A tyrosine on a strand, ringed by lysines, acidic side chains and phenylalanines, is the most distinctive feature of the site examined here on immunity protein 26 from Flavobacteriales. Bacterial immunity proteins generally protect cells from toxins. The binder is a 91-residue minibinder. Its structures and the rankings of its variants are all computed, and no experiment has tested them.

Target sequence: MEAGTLLYIKNYMFDNGQRKDKFFLILKRVGDSDALLISLPSSKDYVPSTQSNCVEISSANQTAFIFNAGEIITNTNFSFSVRTYLYGQYITVKSVDDFNNDYPQEGRDYEKIGKLKYRILQQVIDCFKQSATVKNKIKKIL

Starting binder sequence: GLAEVRAQLADAIASRAEHKRRLAVVQRQYRAVAARVERERGPPENATPQQRQLLRQLKNDRAELLNDIQAYSFIRDADKVRIRELERQLQ

The tyrosine is Tyr8 of the target. Around it lie the target's Phe23, Phe78, Phe80 and Ile113, with Lys10, Lys20 and Lys44 supplying positive charge and Asp21 and Glu111 negative charge. In the starting design, most modelled contacts come from the binder's helix 2. Ala71 and Ile75 pack against Tyr8, Phe74 against Glu111 and Ile113, and Gln70 against the phenylalanines. Glu64 pairs with Lys20 and Lys44, and Arg82 with Glu111. The binder's Asp79 also sits near Glu111, where the two negative charges should repel. Helix 1 adds Ser15, bonded to Lys10, and Arg22, paired with Asp21. Each design below is compared with the parent, the best design up to that point.

## Design 1: A63G + Q70F + A71G

This design changes three helix 2 positions of the starting binder and is predicted to be a weaker binder than the parent. In the parent, Gln70 packs on the target's Phe78, Phe80 and Ser81 and hydrogen-bonds to Ser79 and Ser81, while Ala71 rests on Tyr8 and Ala63 makes only marginal contact. None of the three replacements has a reliably modelled position. Phenylalanine cannot replace glutamine's side-chain hydrogen bonds, which may contribute, but the substitutions are not separated. The parent is kept.

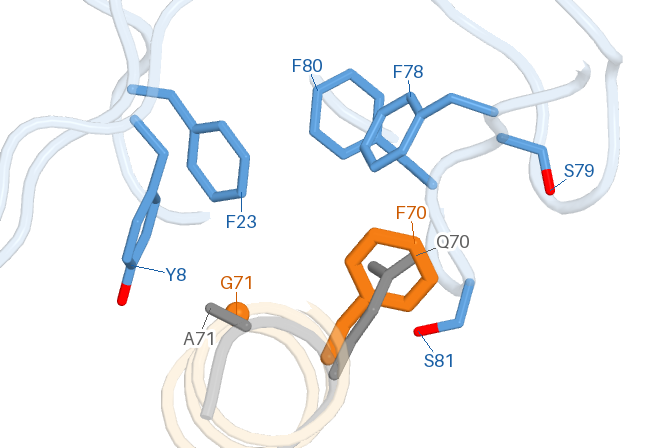
Q70F and A71G, with the old side chains in gray, the new ones in orange and the target's Tyr8, Phe23, Phe78, Ser79, Phe80 and Ser81 in blue. Throughout, dashed lines are the polar contacts of just the one model drawn; the description keeps to bonds found in a majority of the models.

## Design 2: A63V + D68E + I75R

Three more helix 2 substitutions are combined here, and the design ranks far lower than the parent in the predictions. Ile75 is the main contact affected: it packs on the target's Tyr8, Lys10 and Glu111. Asp68 has no steady target contact, and Ala63 has only a slight one. The new side chains cannot be placed with confidence. Exchanging a greasy isoleucine for a charged arginine probably forfeits packing on Tyr8, though the data do not isolate that change. The parent stays in place.

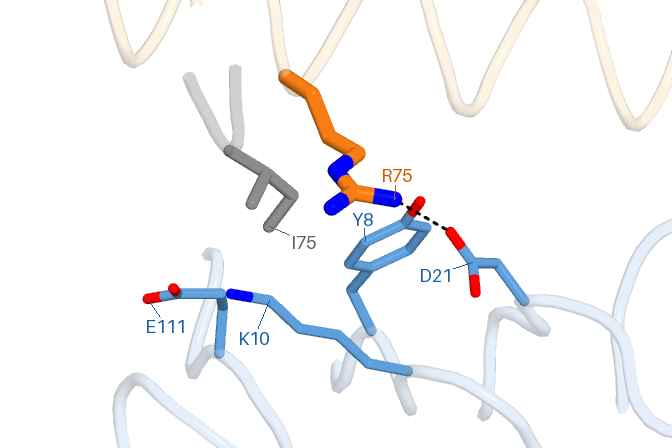
I75R beside the target's Tyr8, Lys10, Asp21 and Glu111.

## Design 3: Y30R

Replacing Tyr30 on helix 1 with arginine gives a design expected to be a far stronger binder, and it becomes the parent. Neither side chain has a steady contact with the target. The only listed change elsewhere is a loss, as the binder's Ile75 no longer packs on Glu111. The contacts therefore do not explain the large predicted gain.

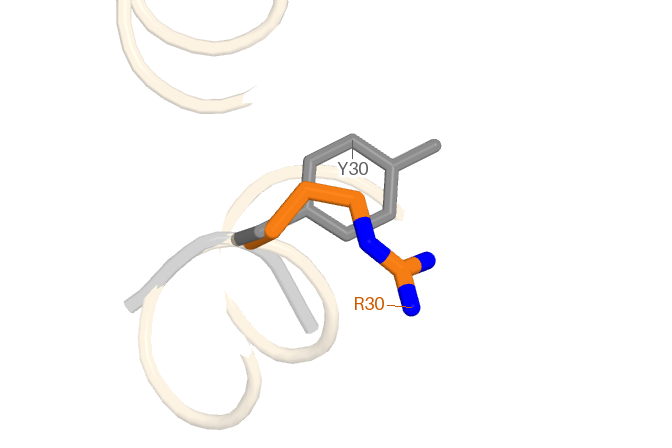
Y30R on the binder, with no target residue close enough to be drawn.

## Design 4: V33A

Val33, also on helix 1, becomes alanine, and the design ranks higher than its parent by a clear margin in the computed comparison. It is the new parent. Position 33 touches the target neither before nor after the substitution, and no other contact is seen to change. Trimming the side chain may affect the binder itself, but nothing at the interface accounts for the result.

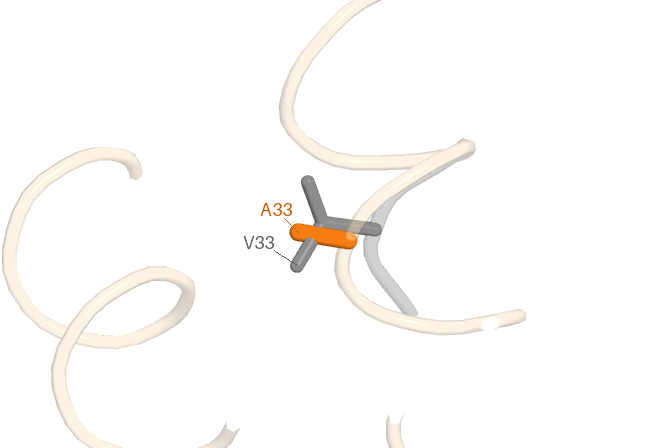
V33A on the binder, with no target residue close enough to be drawn.

## Design 5: K59S

With Lys59 on helix 2 replaced by serine, the design is expected to be a far weaker binder, so the parent is retained. The position has no steady target contact in either version. Elsewhere, His19 now packs on the target's Lys10 and Ile75 on Glu111, while Phe74 loses its packing on Glu111. These mixed shifts give no clear reason for so large a predicted drop.

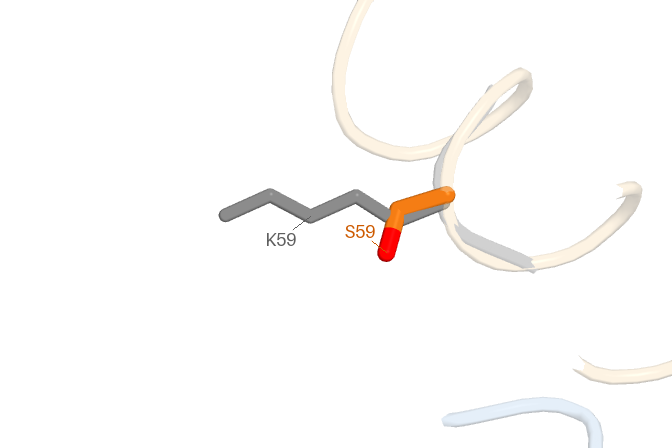
K59S on the binder, with no target residue close enough to be drawn.

## Design 6: L54E

Leu54 on helix 2 becomes glutamate, and the computed ranking is about level with the parent, which is not replaced. Neither residue makes steady contact with the target, and no contact changes elsewhere. Swapping a greasy side chain for a charged one is thus tolerated here, consistent with a position away from the interface.

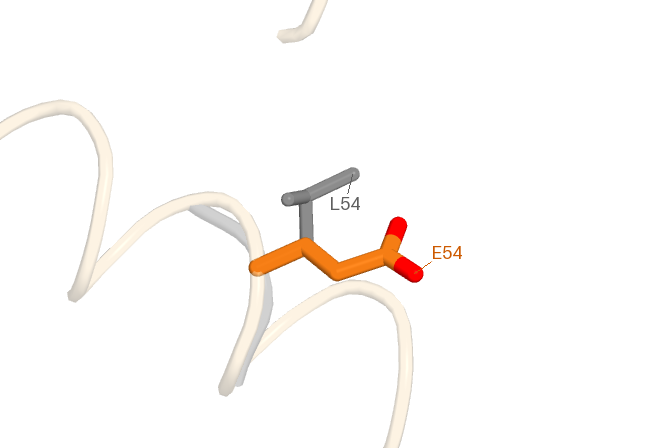
L54E on the binder, with no target residue close enough to be drawn.

## Design 7: Q8L + A71R + F74Y

One helix 1 substitution joins two on helix 2, and the resulting design is predicted to rank far lower than the parent, which carries on. Leu8 packs on the target's Gln105, which Gln8 only grazed. Arg71 still packs on Tyr8 and adds Phe23. Tyr74 keeps Ile113 and gains Phe78 but gives up Glu111. Meanwhile, the binder's Asn67 loses Phe23 and Gln70 loses Phe78. Arginine's bulk and charge may fit poorly where alanine sat, but the three effects cannot be separated.

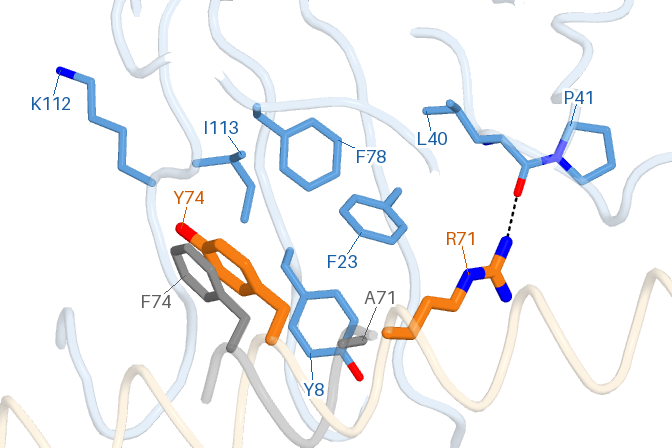
A71R and F74Y near the target's Tyr8, Phe23, Leu40, Pro41, Phe78, Lys112 and Ile113.

## Design 8: N60A + E64R + R82E

Here three polar or charged residues of helix 2 are replaced together, and the design is expected to be a far weaker binder. The parent remains. In it, Asn60 packs on the target's Lys44 and its side chain hydrogen-bonds to the backbone of Asp45, Glu64 pairs with Lys20, and Arg82 pairs with Glu111 and packs on Gly107, although it also lies near the like-charged Lys10. No replacement has a dependable modelled contact. Both charge reversals would set like charges against former salt-bridge partners, a plausible cause that the combination leaves unproven.

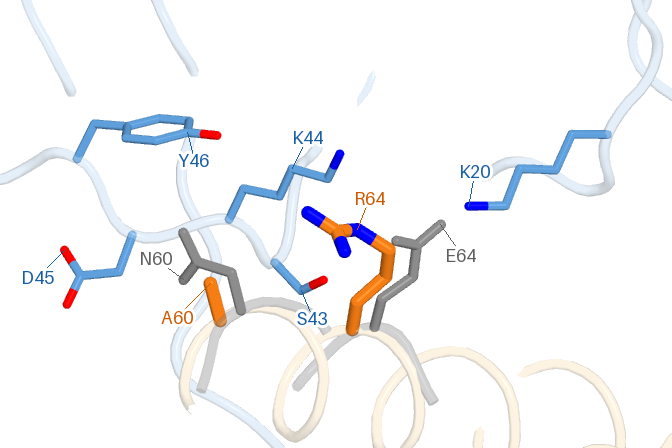
N60A and E64R, with the variant laid onto the earlier design's pose, near the target's Lys20, Ser43, Lys44, Asp45 and Tyr46.

## Design 9: A71S

Ala71 on helix 2 becomes serine, a change of similar size, and the design is predicted to be a weaker binder than the parent, which holds its place. Serine still packs on the target's Tyr8, so that contact survives. Away from the substitution, Arg82 no longer packs on Gly107. One possible reason is that the added hydroxyl is less suited than alanine's methyl group to resting on an aromatic ring.

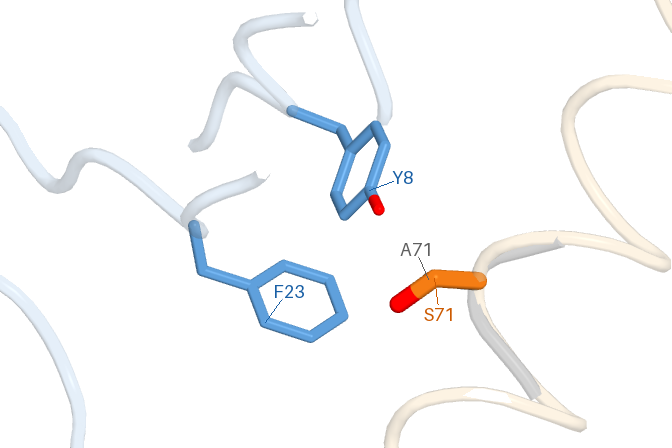
A71S beside the target's Tyr8 and Phe23.

## Design 10: I75H

Histidine replaces Ile75 on helix 2, and the design ranks far lower than the parent in the predictions, so it is set aside. Isoleucine packs on the target's Tyr8 and Lys10, whereas histidine has no confidently modelled contact. As this is the only substitution, the predicted loss belongs to it. The likely reason is that a more polar side chain replaces a greasy one against Tyr8.

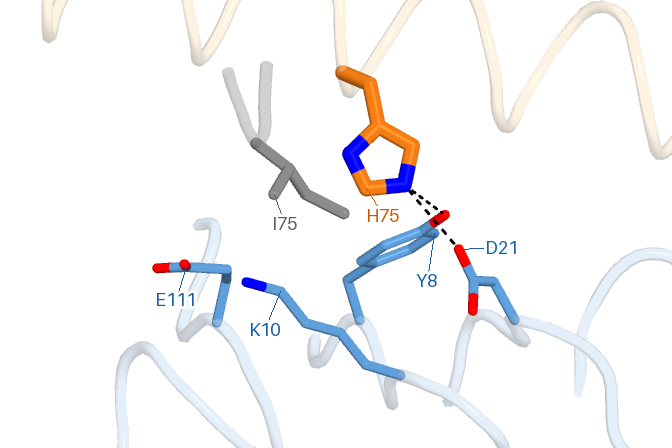
I75H near the target's Tyr8, Lys10, Asp21 and Glu111.

## Design 11: I75D

The same helix 2 position now receives aspartate, and again the design is expected to be a far weaker binder; the parent is unchanged. The packing of Ile75 on Tyr8 and Lys10 has no reliable counterpart in the variant. Aspartate is small and charged, so it probably cannot supply the greasy contact, even with the target's Lys10 nearby.

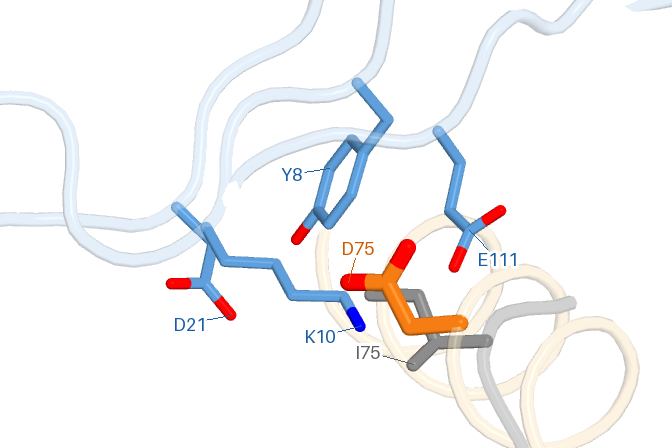
I75D, with the variant laid onto the earlier design's pose, near the target's Tyr8, Lys10, Asp21 and Glu111.

## Design 12: N60Y

Asn60 on helix 2 becomes tyrosine, and the design ranks about the same as the parent, which is not displaced. Asparagine's packing on the target's Lys44 and its hydrogen bond to the Asp45 backbone give way to tyrosine packing on Pro41 and Ser42. The modelled pose also shifts. His19 gains a hydrogen bond to Lys10, and Asn67 gains packing on Phe80 and a bond to Thr84 but leaves Phe23. Gln70 loses its contacts with Phe80 and the Ser81 backbone. These gains and losses may roughly offset one another.

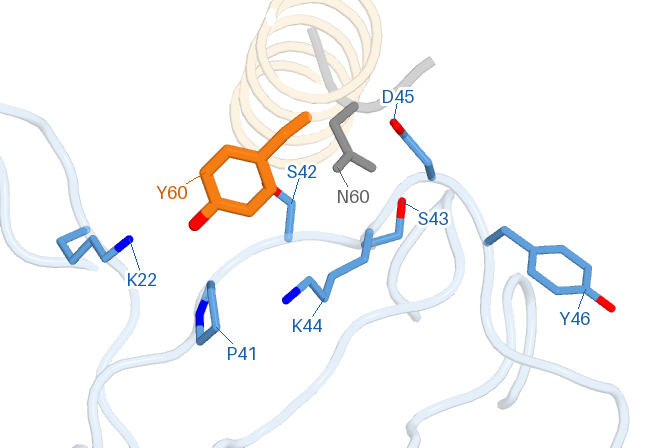
N60Y near the target's Lys22, Pro41, Ser42, Ser43, Lys44, Asp45 and Tyr46.

## Design 13: Q8E + L55Q + D79K

This design combines a helix 1 substitution with two on helix 2 and is predicted to be a far stronger binder, making it the new parent. Asp79 lay near the target's Glu111 with the same charge; Lys79 forms a salt bridge with it. Glu8 packs on Gly107 but brings its own negative charge close to Glu111, and position 55 has no steady contact either way. The pose shifts too. Asp11 now pairs with Lys10, and Asn67 leaves Phe23 for Phe80 and the Ser81 backbone, while Arg22 loses Asp21 and Asn60 loses the Asp45 backbone. Turning repulsion into attraction at position 79 is a reasonable part of the explanation, but the gain belongs to all three substitutions together.

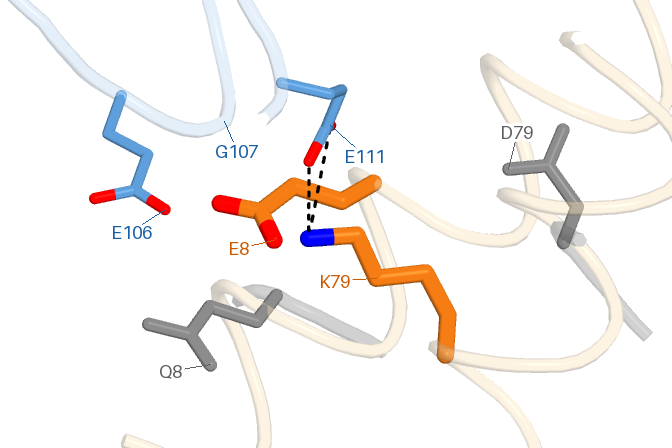
Q8E and D79K, with the old binder laid onto the new pose, near the target's Glu106, Gly107 and Glu111.

## Design 14: L66N

Leu66 on helix 2 becomes asparagine, with a predicted ranking about equal to the parent's, and the parent stays. The leucine packs on the target's Val82. Asparagine gives that up, but its backbone hydrogen-bonds to Ser81, and neighbouring Asn67 also gains a bond to Ser81. The new hydrogen bonds may compensate for the lost greasy contact.

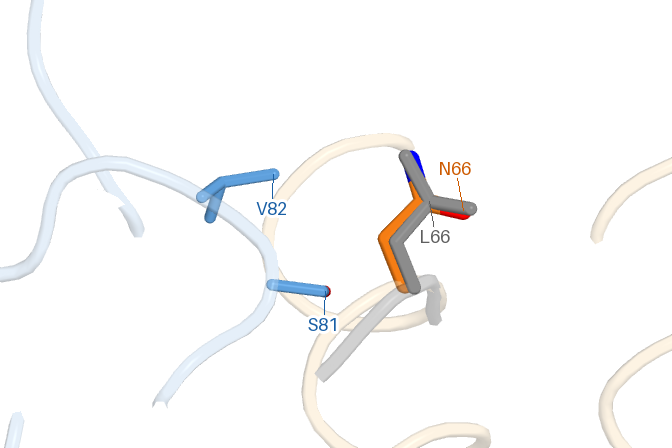
L66N beside the target's Ser81 and Val82.

## Design 15: E8I

Glu8 on helix 1 is replaced by isoleucine, and the design is expected to bind about as well as the parent, which is kept. Both side chains pack on the target's Gly107, but isoleucine removes the negative charge near Glu111. Glu4 gains a hydrogen bond to Gln105, while Ile75 loses its packing on Ile113. Relief from repulsion may be cancelled by that lost packing.

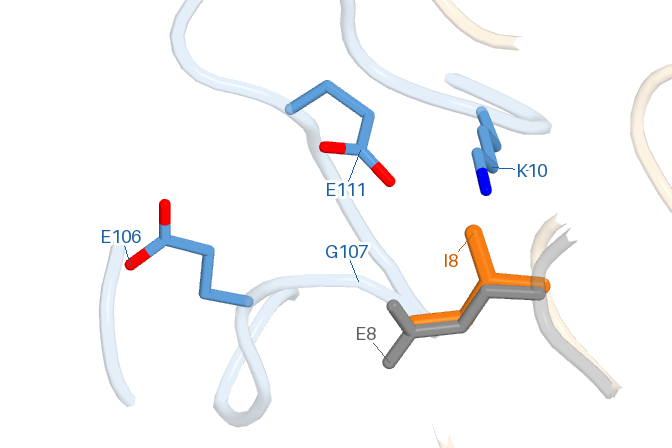
E8I near the target's Lys10, Glu106, Gly107 and Glu111.

## Design 16: E64G

Glycine takes the place of Glu64 on helix 2, and the computed ranking hardly moves, leaving the parent as it was. The salt bridge to the target's Lys20 disappears with the side chain, while the backbone hydrogen bond from position 64 to Ser43 remains. Leu66, through its backbone, and Asn67 each gain a hydrogen bond to Ser81. Either the salt bridge contributes little or these new bonds make up for it.

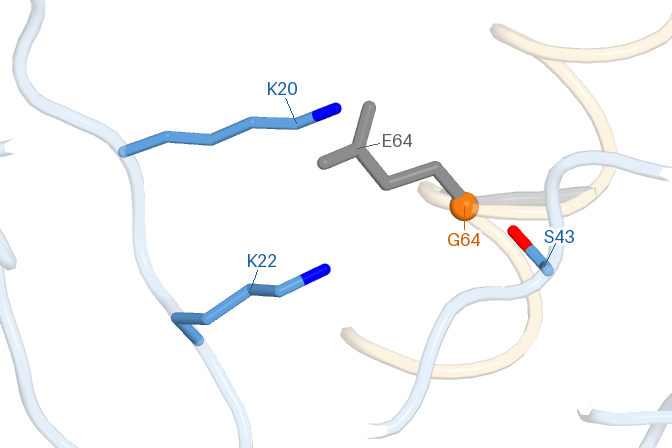
E64G near the target's Lys20, Lys22 and Ser43.

## Design 17: A71Q

Ala71 on helix 2 becomes glutamine, and the design is predicted to rank lower than the parent, which is retained. Glutamine keeps the packing on the target's Tyr8 and Phe23 and adds Ile113. Asn67 also gains Phe23, but Ile75 loses Ile113. More contacts do not mean a better ranking here; the larger, polar side chain may be taking space from Ile75.

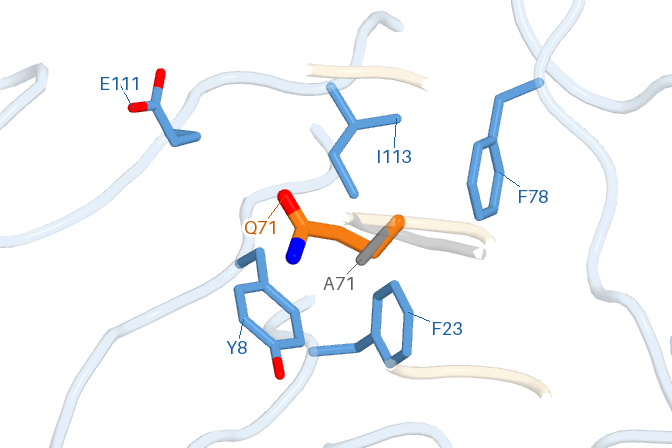
A71Q near the target's Tyr8, Phe23, Phe78, Glu111 and Ile113.

## Design 18: L66Y

Tyrosine at position 66 of helix 2 leaves the design ranked about level with the parent, and the parent does not change. Leucine and tyrosine both pack on the target's Val82, and nothing else is seen to shift. The preserved contact fits the nearly unchanged prediction.

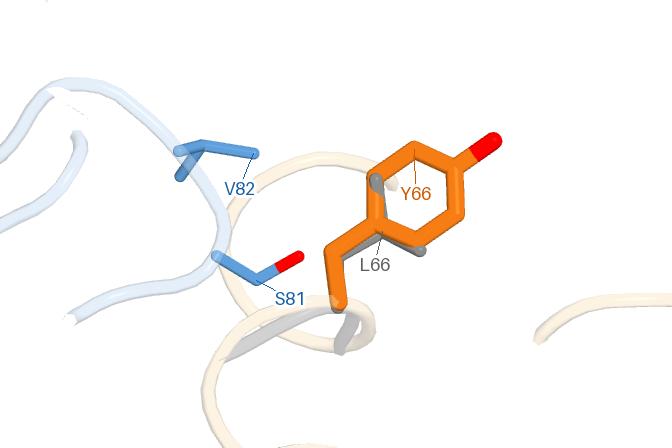
L66Y beside the target's Ser81 and Val82.

## Design 19: N60I + E64K + L66F

These three helix 2 substitutions together give a design expected to be a weaker binder, and the parent stands. Ile60 exchanges the target's Lys44 for Ser42 and Ser43. Lys64 replaces the salt bridge to Lys20 with packing on that same residue and a hydrogen bond to the Asp21 backbone. Phe66 still packs on Val82. Elsewhere, Asp11 loses its pairing with Lys10 and Gln70 its hydrogen bond to Ser79. Like charges at Lys64 and Lys20 may contribute, but no single substitution can be blamed.

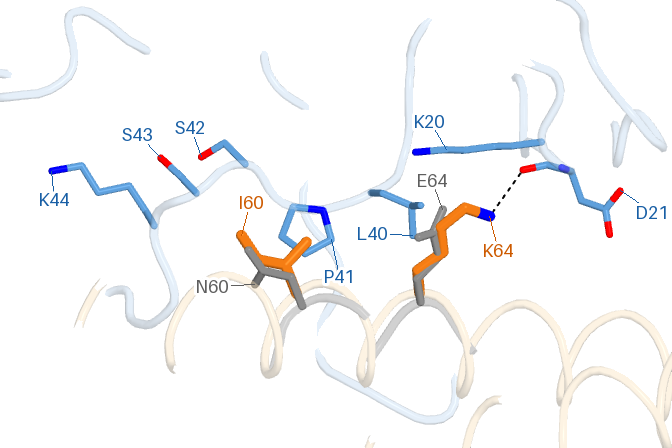
N60I and E64K near the target's Lys20, Asp21, Leu40, Pro41, Ser42, Ser43 and Lys44.

## The best design

The overall best is design 13, which carries Q8E + Y30R + V33A + L55Q + D79K relative to the start and is predicted to be a far stronger binder than the starting design.

Final binder sequence: GLAEVRAELADAIASRAEHKRRLAVVQRQRRAAAARVERERGPPENATPQQRQLQRQLKNDRAELLNDIQAYSFIRDAKKVRIRELERQLQ

Its modelled interface is confident. Ala71 packs on the target's Tyr8 and Phe23, Ile75 on Glu111 and Ile113, and Phe74 on Thr76, Phe78 and Ile113. Asp68 and Tyr72 hydrogen-bond to Tyr8 and Asp21, respectively. Lys79 pairs with Glu111, Asp11 with Lys10 and Glu64 with Lys20.

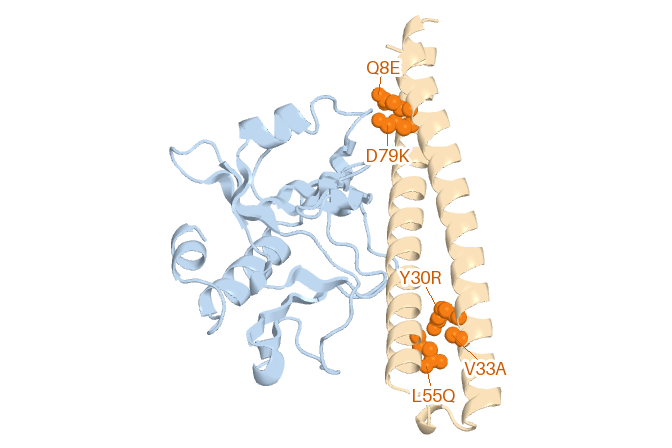
The whole final complex, with the target in pale blue, the binder in pale orange and the side chains that differ from the start as orange spheres.

## What this target wants from a binder

The predictions favor a helix that sets small and greasy side chains against Tyr8 and its neighbours. Position 71 is best left as alanine: serine and glutamine each lower the ranking alone, and glycine and arginine appear only in weaker combinations. Position 75 favors isoleucine. Histidine and aspartate are each far worse, and arginine belongs to a combination that is also far worse.

Near Glu111, a positive side chain at position 79 is the sensible choice, although its benefit is never separated from Q8E and L55Q. Position 8 accepts glutamate or isoleucine about equally in the final parent. Gln70, Phe74 and Arg82 make substantial contacts and are worth keeping, but the evidence is weaker because each was changed only alongside other residues.

The rim is more forgiving. Position 66 tolerates leucine, asparagine or tyrosine, and position 60 tolerated tyrosine in an earlier parent. Glu64 can become glycine with little predicted cost, so its salt bridge to Lys20 is not essential, though placing positive charge there is a risk that only combinations have probed.

Contacts are not the whole story. Arg30, Ala33 and Lys59 matter in the predictions without steadily touching the target, so residues outside the interface deserve the same care. Above all, the predictions advise against polar or charged replacements at position 75 and against enlarging or adding polarity at position 71.